# A minibinder interface on a Treponema putidum glutaredoxin family protein

## The starting design

The starting design was an 89-residue minibinder that laid a loop and parts of its second and third helices against the target, a glutaredoxin family protein from Treponema putidum. All structures and binding outcomes described here were computed, and none was measured in an assay.

Target sequence: MKFDMDKIRIEVYTMTTCPHCPPVKAYCEDLPCSKVFFDETDPQFEERAKKLGVEWVPVVFVFSDKGERLGKYSSVEELKEAGF

Starting design: QSELEKRLEKVLDKYIKKYMAPMILSEKGYRSMVRISLEHFLRMMEEGKVESPEKGREELKKFFYKKFGGADMSEEQWKEFFNDLLKAL

Modelled complex:
């Protein structure tokens, strides 16, 4: 089922040491939805990642406009399959 | 956990620790990645996907890219990894 891009926001978690994070980040930058990017240079990165249960990067979380977590994806292929 | 699973897990642990570390945030993440990979390889065996080493290797590579975003291994390192898994059988 295709997401309504006007009614979601995504949070993209990466690390600067992660060689496979740039393709996912670049793909997400072009998506027509609200988005925010976090990496380990953000002093709150560890707290945010822990709250969401992030175990490895890259990972993209999709939230509804009411804050419900709708999806979790770690690759461009997974994003495309989900309708992004 | 069976002796086969222990042997396969040791191979997965070796290669994941060596080549996936820049992407992993915690020890729990390492353990999860190894467990998920073991489950996938066992399913590949059940489905007959390891009968052709070349096709099995490509299936495992595709899984890592889809599930974990990638792996920092050359084609030769993928061959070594898959061959080590086959030797553990």
């Amino acid at each position: 089922m295709k997401f309504d891009m006007d009614k979601i926001r995504i949070e993209v978690y990466t690390m600067t040491t992660c060689p496979h994070c740039p393709p996912v980040k670049a793909y997400c930058e072009d998506l027509p939805c609200s988005k925010v990017f976090f990496d380990e240079t953000d002093p709150q990165f560890e707290e945010r990642a822990k709250k969401l249960g992030v175990e490895w990067v890259p990972v993209v979380f999709v939230f509804s406009d009411k804050g419900e977590r709708l999806g979790k994806y770690s690759s461009v292929e997974e994003l495309k399959e989900a309708g992004f | 956990q069976s002796e086969l699973e222990k042997r396969l897990e040791k191979v997965l642990d070796k290669y994941i620790k060596k080549y996936m570390a820049p992407m992993i945030l915690s020890e729990k993440g390492y353990r999860s990645m190894v467990r998920i990979s073991l489950e996938h390889f066992l399913r590949m065996m059940e489905e007959g996907k390891v009968e052709s080493p070349e096709k099995g290797r490509e299936e495992l590579k595709k899984f890592f890219y889809k599930k974990f975003g990638g792996a920092d291994m050359s084609e030769e390192q993928w061959k070594e990894f898959f061959n080590d898994l086959l030797k553990a059988l």

The binder loop carrying M23 and L25 formed backbone hydrogen bonds with target V57 and E55. Binder M33 and F68 rested against target W56, while the third helix and the following loop reached target H20 and an acidic patch of E77, E78 and E81. Each mutant was made from the best design so far, called the template, and compared with it. Edits always refer to binder residues.

## The loops and neighbouring helices

The first mutant was K66H/G69I. In the third helix, K66 had formed a salt bridge with target E81, lain against E77 and E78, and hydrogen-bonded through the backbone to S75. Loop residue G69 had only grazed target H20, P58, S74 and S75. The edits greatly weakened the predicted association, and no reliable pose emerged. Loss of the positive charge or crowding by isoleucine could have been responsible.

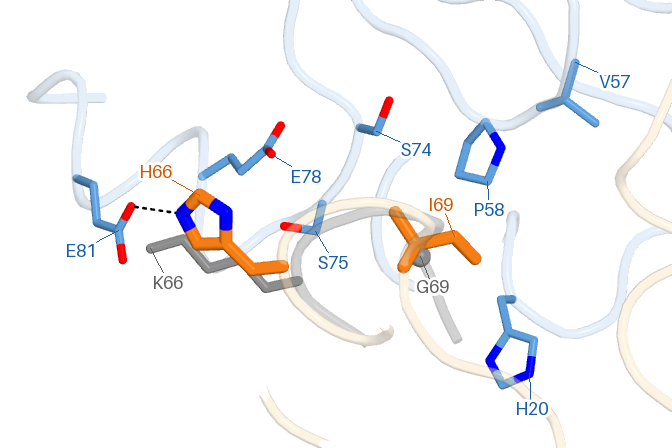
K66H/G69I near target H20, S75, E78 and E81, with old side chains in gray, new ones in orange and target residues in blue. Each close-up shows one of several predicted models, with close polar atoms joined by dashes; only those that persist from model to model count as bonds in the text.

A71T changed a loop residue that had made a backbone hydrogen bond to target H20. Predicted affinity was essentially unchanged, so the template was retained. Threonine kept the bond, as expected of a contact that needs no particular side chain.

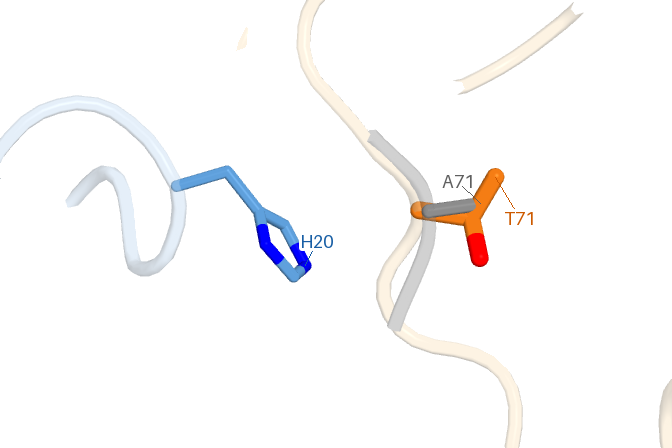
A71T beside target H20.

In M23E/K28M, the loop methionine had touched target C18 and H20 and paired with the V57 backbone, whereas K28, in the second helix, had only brushed target E55. This mutant was predicted to bind far less tightly and could not be placed with confidence. Forcing a carboxylate into the methionine's site was a plausible cause, although K28M may have contributed.

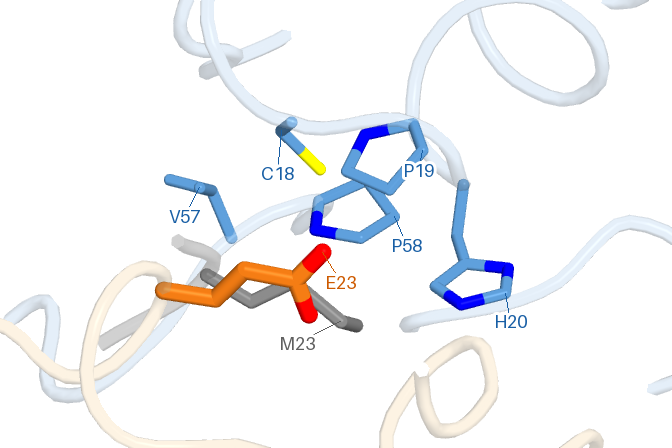
M23E among target C18, P19, H20, V57 and P58.

L25F/M33I/Y65F altered residues that had nestled against the target: L25 against M15, F45 and V54 through V57, M33 against W56, and Y65 against H20. The modelled association stayed about the same, and the edits were not kept. F25 reached target A49 but no longer lay against W56 or V57, while I33 and F65 preserved their predecessors' contacts. These sites apparently tolerated similar hydrophobic side chains, at least in combination.

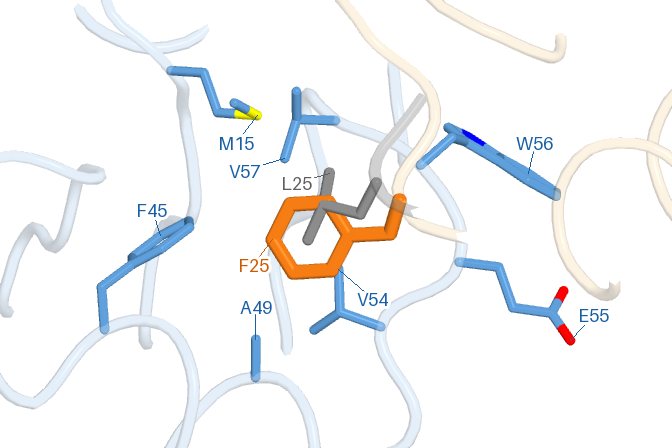
L25F among target M15, F45, A49, V54, E55, W56 and V57.

## The third helix and the hydrophobic pocket

Y65D replaced the tyrosine that had leaned on target H20. Predicted affinity fell. Aspartate lost that contact and only skimmed target S74 and S75. Since phenylalanine had maintained it, the ring probably mattered more than the hydroxyl.

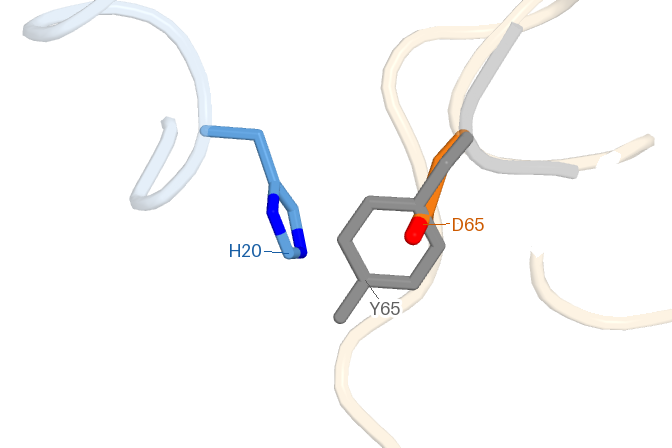
Y65D beside target H20.

K66E reversed the charge of the lysine paired with target E81. The mutant was predicted to bind less tightly than the template. Glutamate retained the backbone bond to target S75 and contact with E77, but the salt bridge disappeared, and binder M23 slipped off target H20. A negative side chain was presumably ill suited to a cluster of glutamates.

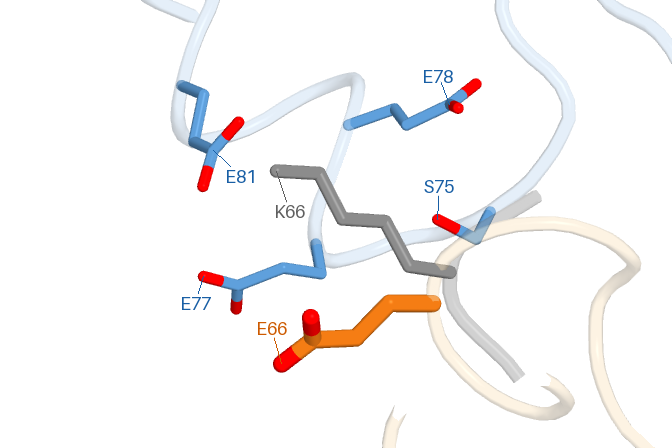
K66E near target S75, E77, E78 and E81.

I24L/L25A/S26A changed consecutive loop residues. L25 had occupied the hydrophobic pocket around target M15, F45 and V54, while its neighbours had made only glancing contact around target E55. The computed association was much weaker, with no dependable pose. Alanine was probably too small to fill the pocket, though its effect was not isolated.

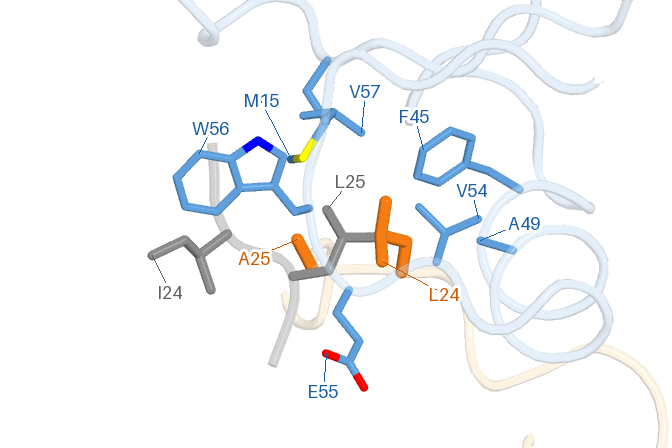
L25A and I24L near target M15, F45, V54, E55, W56 and V57.

P22G/K66R paired an edit at the loop proline, whose backbone bonded to target T17, with another at the lysine facing the acidic patch. Predicted affinity improved, and this mutant became the template. G22 kept its bond, and R66 formed salt bridges with target E77, E78 and E81. Binder M23 traded contact with target H20 for V57, and binder D72 met target P19. Arginine's broad guanidinium group plausibly suited the clustered carboxylates, but a more flexible loop may also have helped.

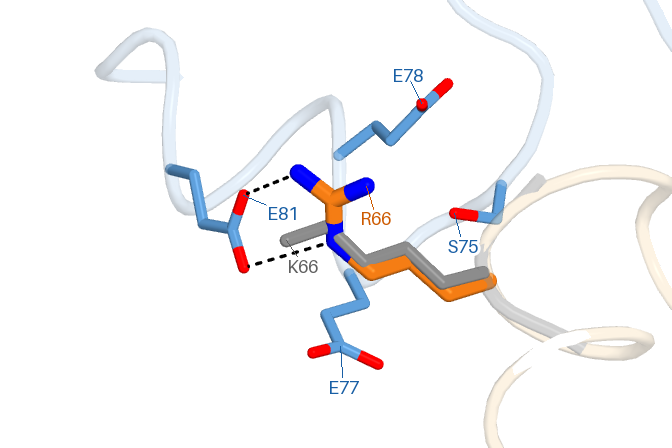
K66R near target S75, E77, E78 and E81.

Y65M/R66E/A71G replaced that salt-bridging arginine together with the tyrosine and alanine that had contacted target H20. The mutant was expected to bind much less tightly. E66 sat close to the like charges of target E77 and E81, M65 left H20, and binder S32 lost its hydrogen bond to target E55. G71 kept its backbone bond. Repulsion and the missing ring likely both contributed, in line with the earlier single edits.

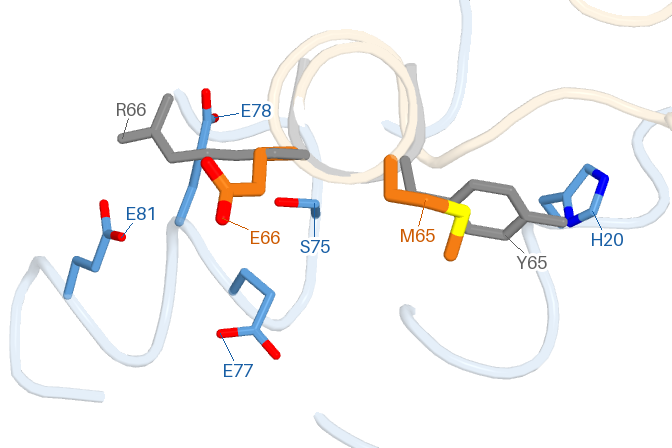
R66E and Y65M near target H20, S75, E77, E78 and E81.

## Around target H20, E55 and W56

I36K/A71L changed a second-helix isoleucine that lay on target W56 and the alanine bonded to target H20. The predicted association weakened sharply. K36 made no lasting contact and binder L25 lost target V57, although L71 preserved the backbone bond. Exchanging hydrophobic cover on the tryptophan for a charge may have been costly, but leucine's bulk could not be excluded.

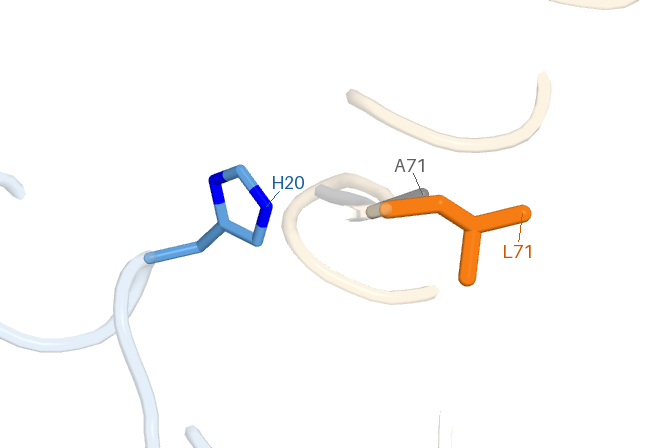
A71L beside target H20.

S32N altered the second-helix serine that hydrogen-bonded to target E55. Computed affinity rose, and the edit entered the template. Asparagine kept the bond and also lay against the glutamate, suggesting that the longer amide fitted this polar site better. The gain came even though binder L25 no longer pressed on target E55, nor binder I36 on target W56.

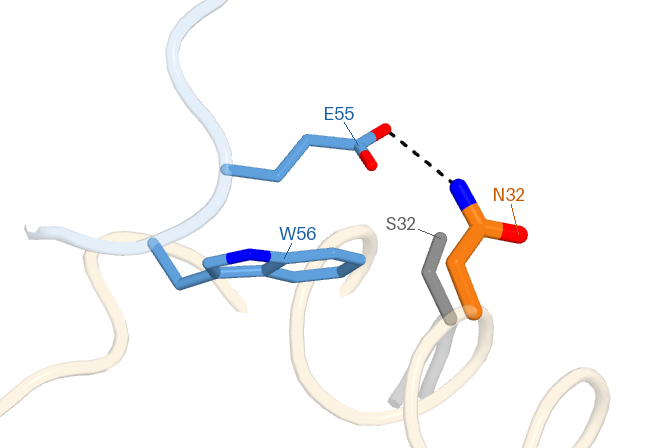
S32N beside target E55 and W56.

I24Q/L25I/R66F changed the lightly engaged I24, the pocket leucine, and the arginine then paired with target E78 and E81. Binding was predicted to be far weaker, and the model found no convincing pose. Phenylalanine could not form salt bridges, and β-branched isoleucine may have fitted the pocket poorly, but the effects were inseparable.

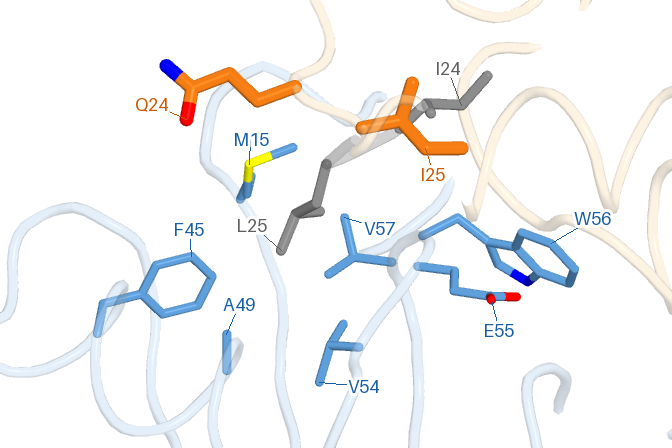
L25I and I24Q, laid onto the template's pose, near target M15, F45, V54, E55, W56 and V57.

## The rim of the interface

Y30R/E58K/K62R changed helical residues that had no persistent contact with the target. The edits strengthened the modelled association and were all carried forward. R62 formed a salt bridge with target E77, while R30 and K58 remained unengaged. Binder L25 and I36 recovered their lost contacts, and binder G69 bonded to the backbone of target S74. The new salt bridge offered one explanation and the added positive charge another, so no single edit could be credited.

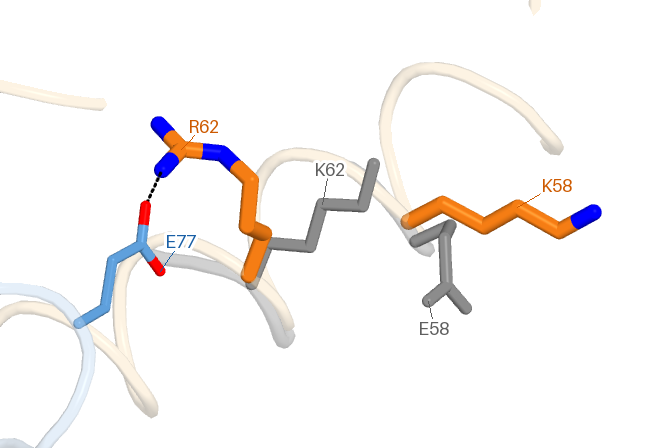
K62R and E58K, with target E77.

G70D placed a side chain on a loop glycine that had scarcely reached target H20. Predicted affinity dropped steeply. Aspartate lay against the histidine, and binder Y65 lost its own contact there. The new residue may have displaced the ring or strained a turn that needed glycine.

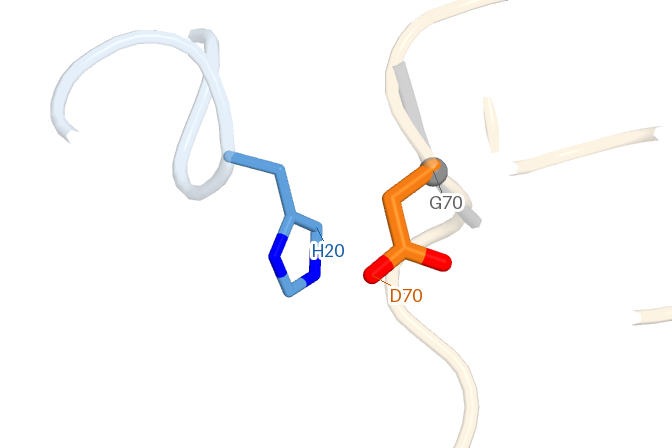
G70D beside target H20.

F68M replaced the third-helix phenylalanine resting on target W56. The mutant was predicted to bind less tightly. Methionine still touched the tryptophan, and binder K67 gained a backbone bond to it, but binder M23 and L25 lost target V57 and binder Y65 lost target H20. The rigid ring had perhaps held the wider interface in register.

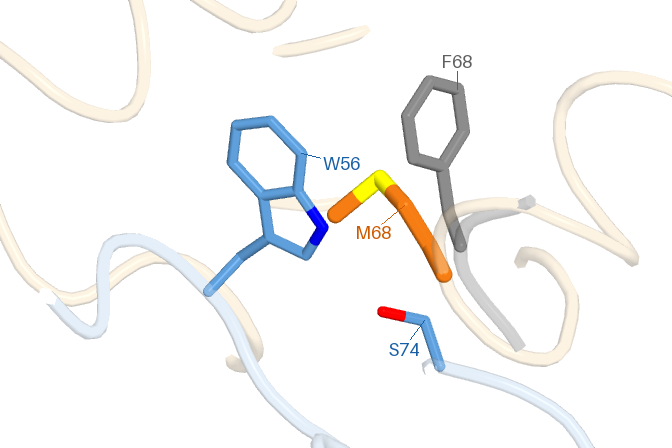
F68M near target W56 and S74.

S37A/K55E changed helical binder residues with no stable target contact. The predicted association was about the same, and the template stood. Neither new side chain engaged the target, which probably explained the lack of effect.

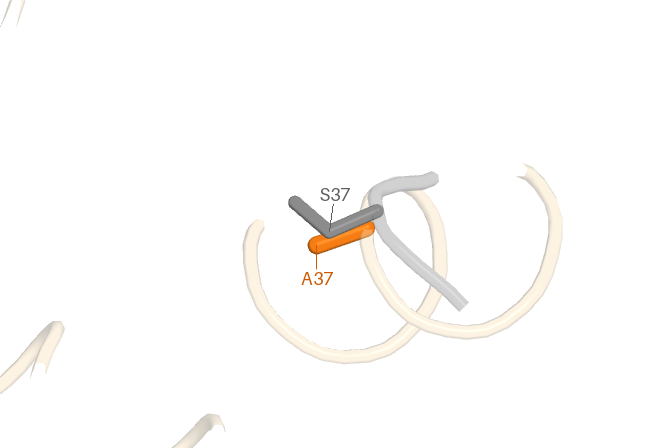
S37A, with no target residue close enough to be drawn.

## What the target favored

The best design carried P22G, Y30R, S32N, E58K, K62R and K66R. It was predicted to bind far better than the starting design, through a confidently modelled interface.

Final design: QSELEKRLEKVLDKYIKKYMAGMILSEKGRRNMVRISLEHFLRMMEEGKVESPEKGRKELKRFFYRKFGGADMSEEQWKEFFNDLLKAL

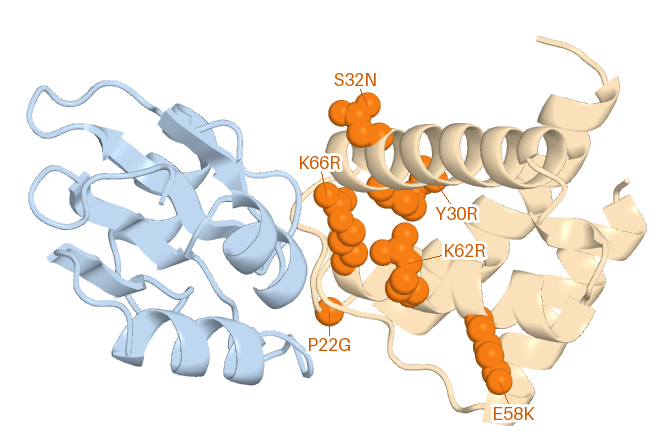
The final complex, with the target in pale blue, the binder in pale orange and side chains that differ from the start as orange spheres.

The predictions favored a binder loop paired with the backbone of target E55 and V57, with methionine at position 23 and a large hydrophobic residue, leucine or phenylalanine, at position 25 against target M15, F45 and V54. Target W56 was best served by hydrophobic residues at binder positions 33 and 36 and an aromatic ring at 68. A ring at binder position 65 suited target H20, and asparagine at 32 suited target E55. The acidic patch of target E77, E78 and E81 favored positive charge, supplied in the best design by arginines at 62 and 66.

The predictions argued most directly against acidic residues at binder positions 65, 66 and 70, and against methionine at 68. Less certainly, because those edits came in combination, they disfavored a charge at 23 or 36, a small or β-branched residue at 25, and added bulk at G69.